The target is a DUF2934 domain-containing protein from an unclassified Mesorhizobium.

Target sequence: MSGSSRKYMSTDELERDAEFHRRAEAFAKEMVAKIWSRSGYESPKWIGKQNAARERARASEAEIASRADDCPRDQRWSFNNRAPRRQVAA

Starting minibinder: QELSEDEVIDLAWDLFFRYPYSQLRRVYRAFLSAVAKYSEDAKNTASYVFNRIIGGADDDAAQ

This is the structural model for those sequences.
């Protein structure tokens, strides 16, 4: 897996990579729900795929966030806004 | 050699995550061509997976 190359990707490429993996996470989540709805089986394969996609998306998002640290005012703002706009987890 | 919907989805997932994002349109076209030879249902399933996971970039860029 090519996770170690993120430092050489542009921020635009990282955003596209994160979006791709978030879509994959959502698709895997729907597959878990579909299989459960049809058969009562909780697919460990699709749960694993969901988790892997989420981790890859988070890695690209973290690299993007680390680059925001080069802007001192935004860095302080970002730190204070870890849950910006009172956004609830979910 | 019949491919169920579930098998097409599995194969598509493995292919799409094996290759770099920049190559996925080419991988998709090859995959679509291969599964279309089996049935129209396999082709439709492959297109569904692509649109859900990769098509967002195409949708935005195409429009």

Every structure and binding outcome described here was computed, and none was measured.

With phenylalanine 17 to methionine, the binder likely ranked above the starting design. Phe17, in the binder's first helix, had rested against the target's Phe20, His21 and Ala24. Met17 kept those contacts and added a hydrogen bond, involving the backbone, to the target's Arg56, while the binder's Asp10 settled against the target's Lys45. A flexible, unbranched side chain may have fitted this surface more easily than a rigid ring. This mutant became the incumbent, the design to beat.

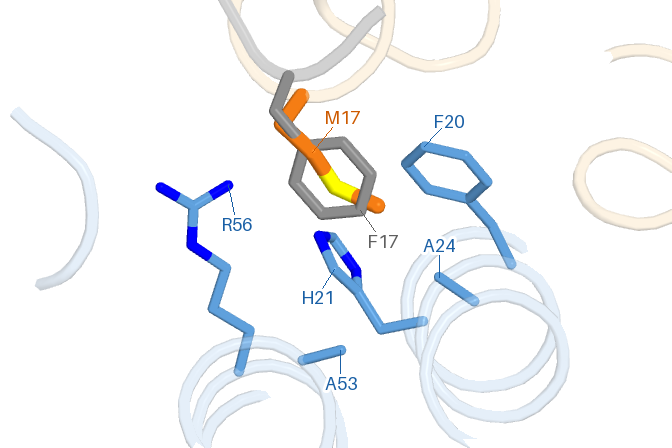
Phenylalanine 17 to methionine near the target's Phe20, His21, Ala24 and Arg56, with the old side chain in gray, the new one in orange and target residues in blue. In every panel, a dashed line is a polar contact in that particular model; the text follows the consensus of the predictions, so the two can differ.

The mutant combining isoleucine 9 to methionine with proline 20 to glutamate was dropped, as it was predicted to bind far worse. Ile9, in the first helix, had filled a hydrophobic patch made by the target's Phe27, Met31 and Trp46, whereas the binder's Pro20 sat in a loop with no lasting target contact. The mutant could not be placed reliably on the target. Poorer packing or a loosened loop could each have been responsible.

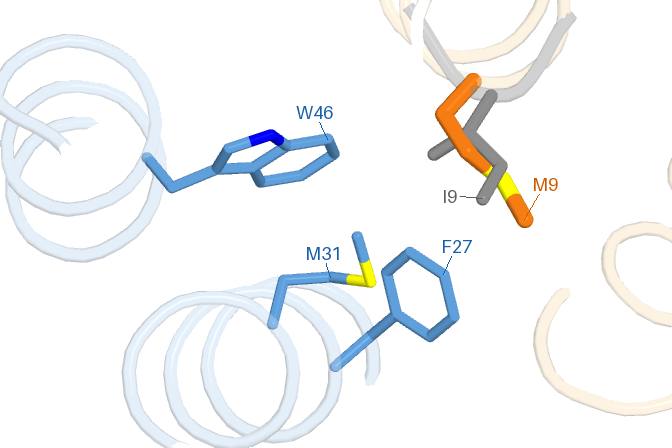
Isoleucine 9 to methionine, with the mutant laid onto the earlier design's pose beside the target's Phe27, Met31 and Trp46.

Leucine 24 to alanine and isoleucine 54 to alanine, applied together, yielded a binder predicted to be equivalent to the incumbent, which stayed. In the binder's second helix, Ala24 still reached the target's Phe20, as the leucine had. In the third, Ile54 had leaned on that ring and made a backbone hydrogen bond with the target's Arg23, but Ala54 only grazed them. The binder's Tyr21 gained a backbone hydrogen bond with the target's Asp17. Neither large side chain appeared essential.

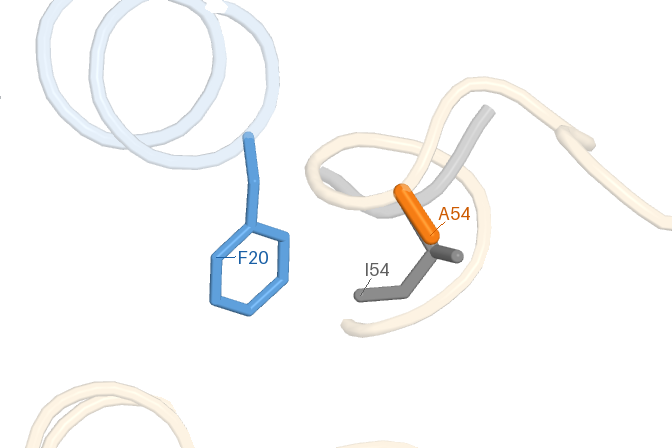
Isoleucine 54 to alanine beside the target's Phe20.

With phenylalanine 16 to tyrosine and leucine 24 to alanine, the binder likely ranked alongside the incumbent, and neither change was kept. Phe16, in the first helix, had only brushed the target's Phe20, and adding a hydroxyl did not alter that. The binder's Ala24 again maintained contact with the ring. Trp13 of the binder lost the target's Ala28, and Ile54 lost its hydrogen bond with the target's Arg23, at no evident cost.

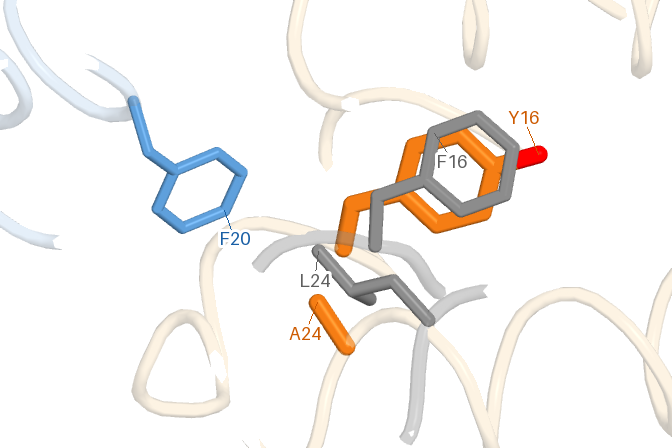
Leucine 24 to alanine and phenylalanine 16 to tyrosine around the target's Phe20.

The tryptophan 13 to tyrosine mutant was a keeper, predicted to bind better, and became the incumbent. Trp13, in the first helix, had spread across the target's Ala24, Phe27, Ala28, Trp46, Lys49 and Ala53. Tyr13 gave up Ala28 and Ala53 in this model but formed a hydrogen bond to the backbone of the target's Ala24. The smaller ring probably preserved the packing that mattered while putting its hydroxyl within reach of a polar partner. Touching more residues need not mean fitting better.

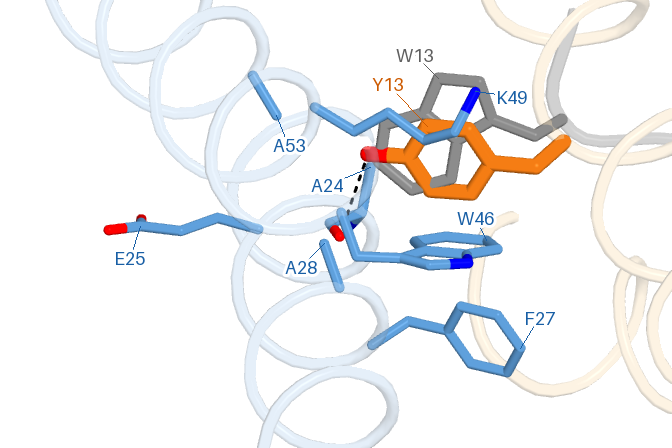
Tryptophan 13 to tyrosine among the target's Ala24, Phe27, Ala28, Trp46, Lys49 and Ala53.

Aspartate 10 to glutamate yielded a binder with about the incumbent's predicted strength and was not adopted. Both acids formed salt bridges from the first helix to the target's Lys45 and Lys49. The longer glutamate extended the packing from Lys45 to Trp46 and Lys49, without benefit. Lysines are flexible, so they could presumably meet a negative charge at either distance.

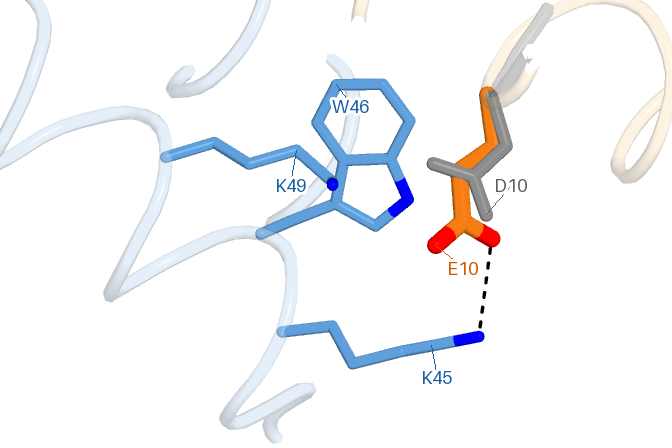
Aspartate 10 to glutamate next to the target's Lys45, Trp46 and Lys49.

With aspartate 6 to lysine and isoleucine 9 to leucine, the binder likely ranked below the incumbent, and the mutant was set aside. Asp6, in the first helix, had formed a salt bridge with the target's Arg38, and Lys6 put a positive charge beside that arginine instead. Leu9, branched differently from isoleucine, retained the target's Met31 but lost Phe27 and Trp46. Repulsion and thinner packing were both plausible causes, and their shares could not be separated.

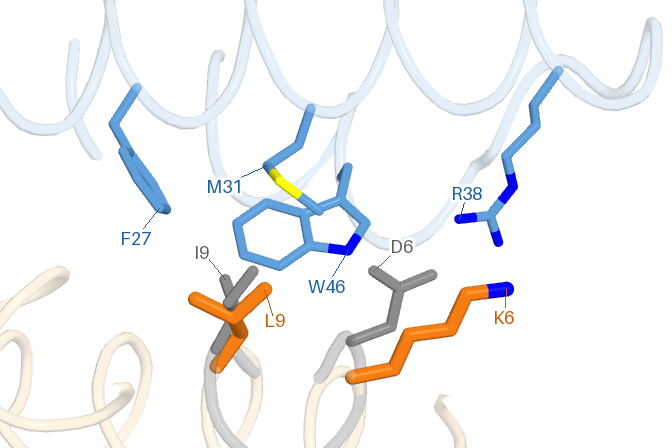
Isoleucine 9 to leucine and aspartate 6 to lysine, with the target's Phe27, Met31, Arg38 and Trp46.

The isoleucine 53 to lysine mutant was discarded, with far weaker predicted binding. From the third helix, Ile53 had nestled among the target's Phe20, Ala24 and Phe27. Lys53 retained only Ala24, and the binder's Tyr48 also came away from Phe27. A slender, charged side chain was probably a poor replacement for a compact hydrophobic one between two aromatic rings.

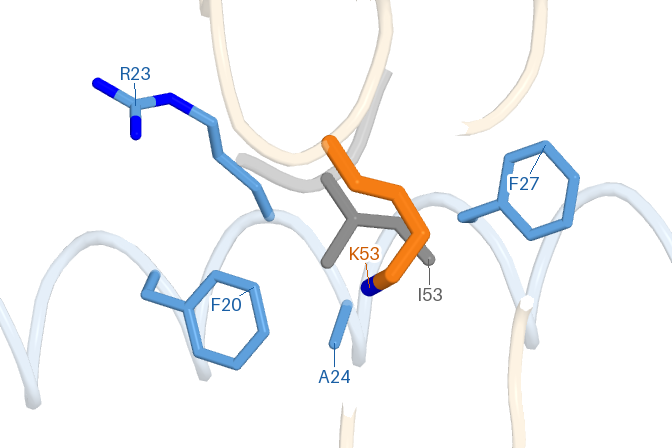
Isoleucine 53 to lysine among the target's Phe20, Arg23, Ala24 and Phe27.

Phenylalanine 16 to tyrosine, paired with leucine 24 to valine, yielded a binder that the prediction placed level with the incumbent, so nothing carried forward. The binder's Tyr16 again only skimmed the target's Phe20. Val24 lost the leucine's contact with that ring, and the binder's Met17 stopped packing against the target's Arg56. The absence of a penalty suggested that binder position 24 contributed little.

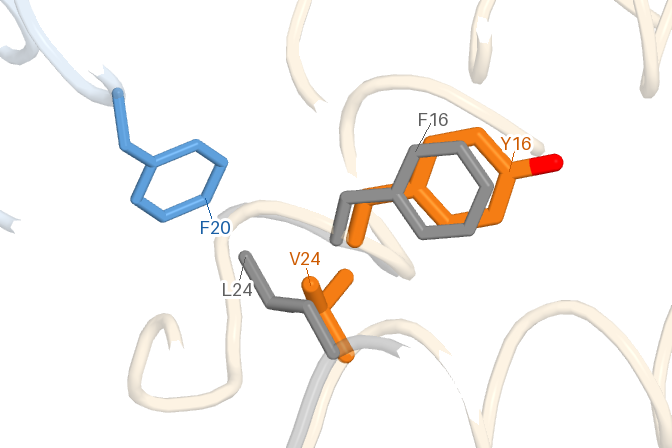
Phenylalanine 16 to tyrosine and leucine 24 to valine near the target's Phe20.

With isoleucine 9 to phenylalanine and tyrosine 13 to proline, the binder likely ranked far below the incumbent and was rejected. No dependable arrangement of the complex emerged. Proline removed the binder's tyrosine, with its packing and hydrogen bond, and tends to disrupt a helix because it has no backbone amide hydrogen. Phe9 may also have crowded the target's Phe27, Met31 and Trp46. Neither change could be blamed alone.

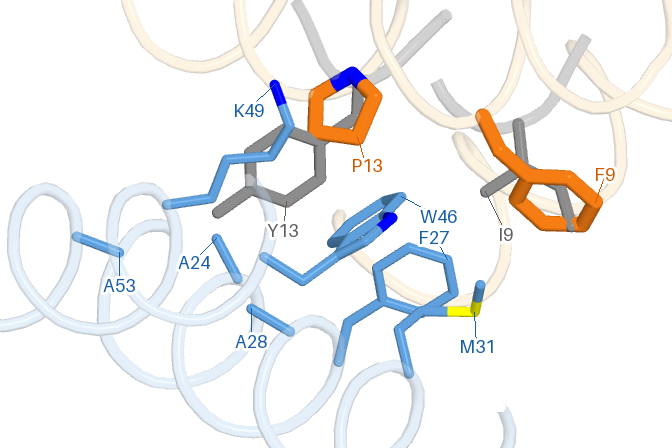
Tyrosine 13 to proline and isoleucine 9 to phenylalanine, with the target's Ala24, Phe27, Met31, Trp46 and Lys49.

The isoleucine 54 to alanine mutant brought no predicted gain or loss, and the incumbent stood. The binder's Ile54 had lain against the target's Phe20, while Ala54 made only glancing contact with Phe20 and Arg23. Made on its own, the change indicated that this packing was dispensable, in sharp contrast to that of the neighboring Ile53.

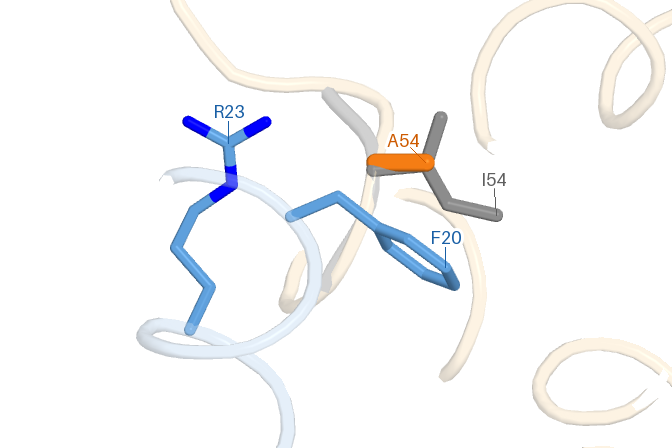
Isoleucine 54 to alanine near the target's Phe20 and Arg23.

Aspartate 60 to glutamate yielded a binder expected to match the incumbent and was not retained. This position lay in the binder's tail, and neither acid made a consistent contact with the target. A change that preserved charge away from the interface had little to act on.

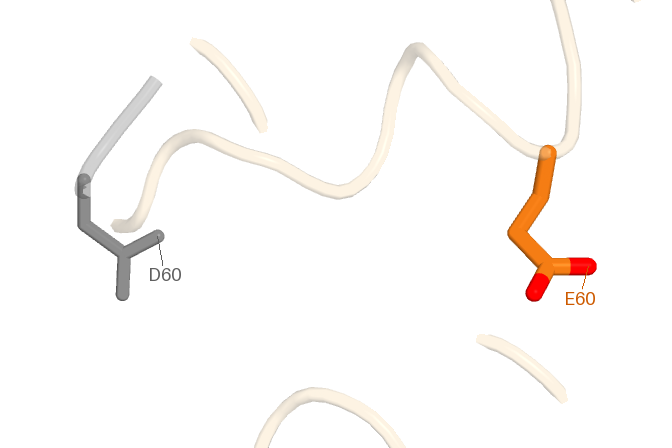
Aspartate 60 to glutamate, with the old binder laid onto the new pose and no target residue close enough to draw.

With isoleucine 53 to aspartate, the binder likely ranked far below the incumbent, which kept its place. The binder's Asp53 touched the target's Ala24 and hydrogen bonded to its backbone, but lost both Phe20 and Phe27. The new bond apparently could not repay the lost packing and the cost of drawing a carboxylate out of water. Both signs of charge had now fared badly here.

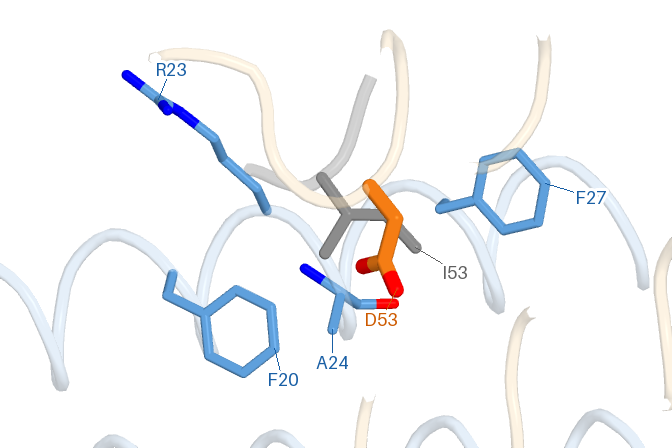
Isoleucine 53 to aspartate among the target's Phe20, Arg23, Ala24 and Phe27.

The mutant carrying phenylalanine 16 to leucine and tyrosine 21 to proline was kept as the new incumbent, being predicted to bind better. The binder's Leu16 packed against the target's Phe20, which the phenylalanine had only brushed. Pro21 gave up the tyrosine's contacts with the target's Arg16, Asp17 and Phe20. The binder's Ile53 gained a backbone hydrogen bond with the target's Arg23, while Met17 lost the target's His21, Ala53 and its packing on Arg56.

Leucine may have fitted the ring more closely, and proline, often comfortable at the start of a helix, may have steadied the binder's second helix. The credit belonged to the pair.

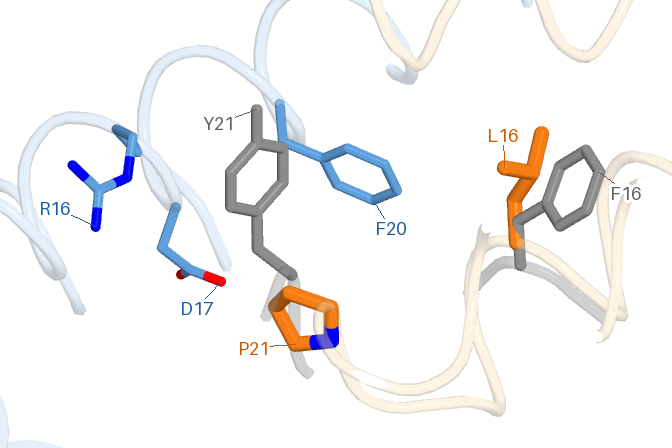
Tyrosine 21 to proline and phenylalanine 16 to leucine, with the target's Arg16, Asp17 and Phe20.

Methionine 17 to tryptophan, applied with isoleucine 53 to tryptophan, yielded a far looser binder in the prediction and was abandoned. The binder's Trp17 left the target's Phe20 and Ala24 for His21, Ala52, Ala53 and Arg56. Trp53 gained a hydrogen bond to the backbone of the target's Phe20 but lost Phe27. The binder's Asp10, Tyr13 and Leu16 also lost packing contacts, suggesting that the added bulk disturbed the wider interface.

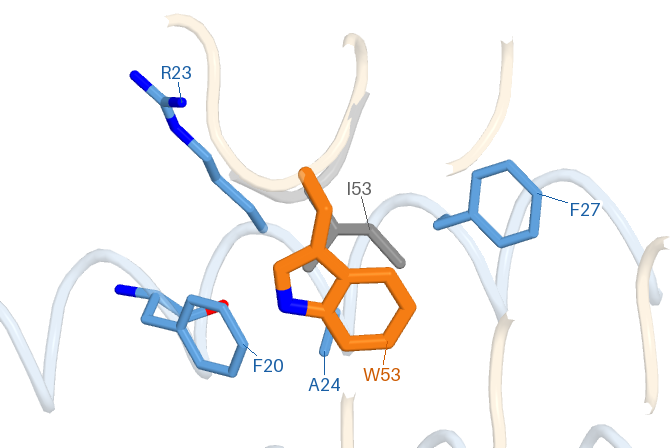
Isoleucine 53 to tryptophan among the target's Phe20, Arg23, Ala24 and Phe27.

With isoleucine 53 to alanine, the binder likely ranked far below the incumbent, and the isoleucine stayed. The binder's Ala53 surrendered the packing against the target's Phe20, Ala24 and Phe27, hardly reaching Phe20 and Arg23. The binder's Met17 also traded the target's Ala24 for His21. Since alanine carries no charge, charge could not be the whole story at this position. Every replacement had lost Phe27, which pointed to a need for isoleucine's hydrophobic shape.

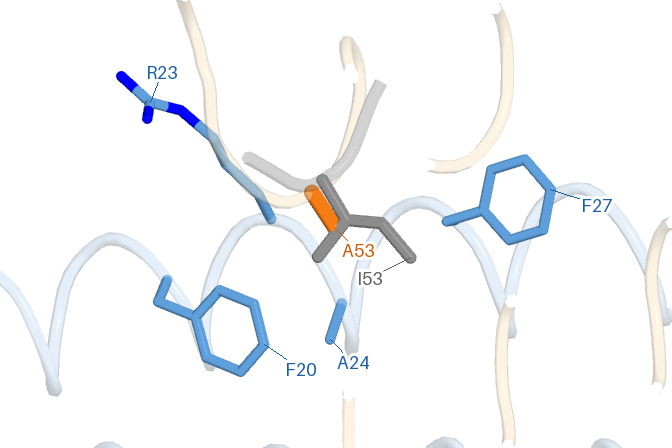
Isoleucine 53 to alanine among the target's Phe20, Arg23, Ala24 and Phe27.

The leucine 16 to tryptophan mutant was dropped for much poorer predicted binding. Despite its size, the binder's Trp16 scarcely met the target's Phe20, against which the leucine had packed. Phenylalanine and tyrosine had also made little contact here, so aromatic rings seemed unable to sit as leucine did. That one lost contact did not clearly explain so large a fall.

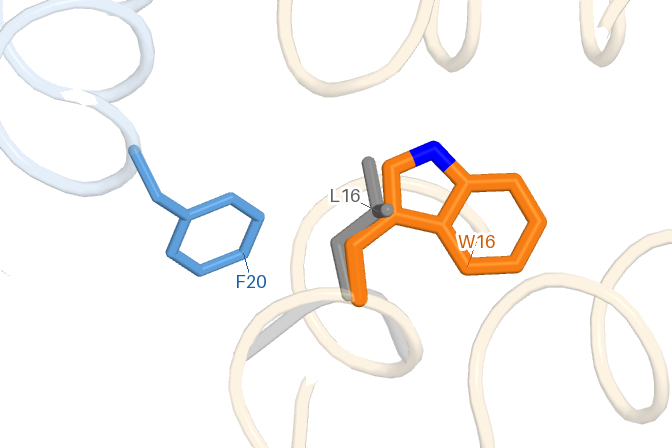
Leucine 16 to tryptophan beside the target's Phe20.

Serine 47 to isoleucine and isoleucine 54 to alanine, applied together, yielded a binder predicted to be tighter, and it became the incumbent. Neither serine nor isoleucine at position 47, in the third helix, engaged the target steadily. The binder's Ala54 lost the isoleucine's backbone hydrogen bond with the target's Arg23, and Met17 exchanged the target's Phe20 for His21 and Ala53. These contacts offered no clear explanation. Ala54 had been neutral in an earlier design, hinting at an indirect effect of Ile47, but that change was never tried alone.

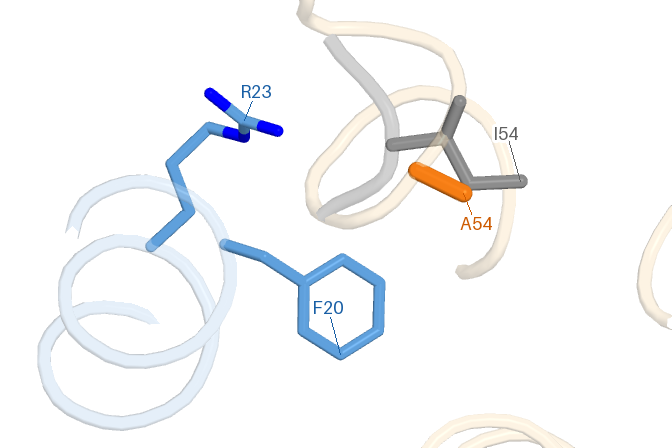
Isoleucine 54 to alanine with the target's Phe20 and Arg23.

With aspartate 10 to glutamate and aspartate 60 to glutamate, the binder likely ranked alongside the incumbent, and neither change was adopted. The binder's Glu10 kept the salt bridges to the target's Lys45 and Lys49 and added packing against Lys49, while Glu60 remained without a partner. Two individually neutral changes stayed neutral together.

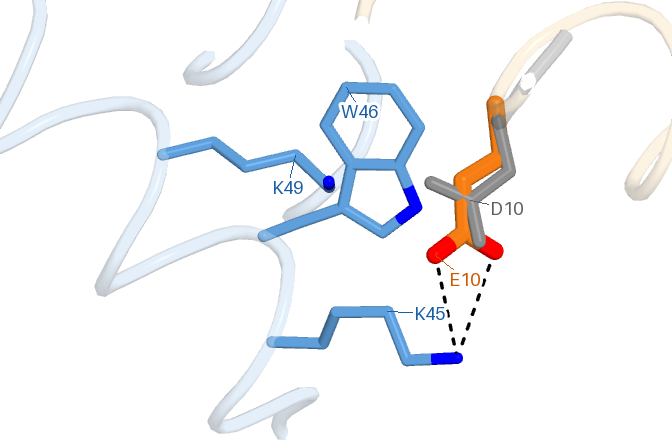
Aspartate 10 to glutamate beside the target's Lys45, Trp46 and Lys49.

The best design overall carried Tyr13, Leu16, Met17, Pro21, Ile47 and Ala54. It was predicted to bind far better than the starting design, and its interface was modelled with confidence.

Final sequence: QELSEDEVIDLAYDLLMRYPPSQLRRVYRAFLSAVAKYSEDAKNTAIYVFNRIAGGADDDAAQ

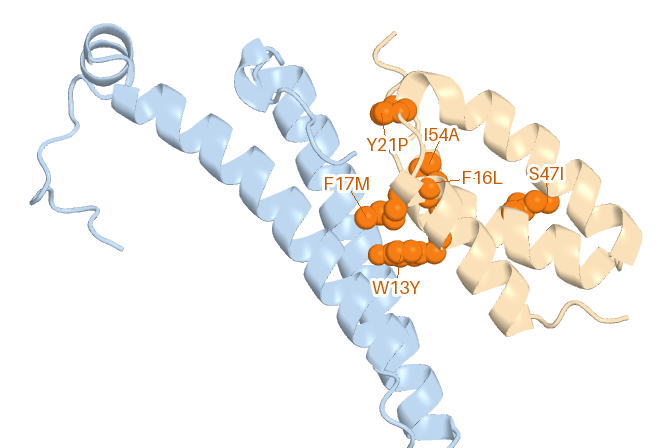
The whole final complex, with the target in pale blue, the binder in pale orange and the side chains that differ from the start as orange spheres.

The predictions favored a binder that covered the target's Phe20, Ala24, Phe27, Met31 and Trp46 with closely fitting hydrophobic side chains. Binder position 53 had the clearest requirement, an isoleucine between Phe20 and Phe27. Isoleucine was also best retained at position 9, although its replacements were only tried with other changes. Position 13 favored tyrosine, which combined packing with a hydrogen bond to the target's backbone. Position 16 suited leucine, and position 17 did better with methionine than phenylalanine. The binder's Tyr48, Val49 and Arg52 also lay against the target's Phe27 but were never varied.

Around this core, the favored design paired binder Asp6 with target Arg38, binder Asp10 with target Lys45 and Lys49, binder Asp14 with target Lys49, and binder Arg52 with target Glu30. Either acid served at binder positions 10 and 60, and positions 24 and 54 tolerated smaller side chains. The predictions argued against charge or alanine at binder position 53 and tryptophan at 16. On the less direct evidence of paired changes, they also discouraged tryptophan at 17 or 53, proline at 13, and a positive charge facing the target's Arg38.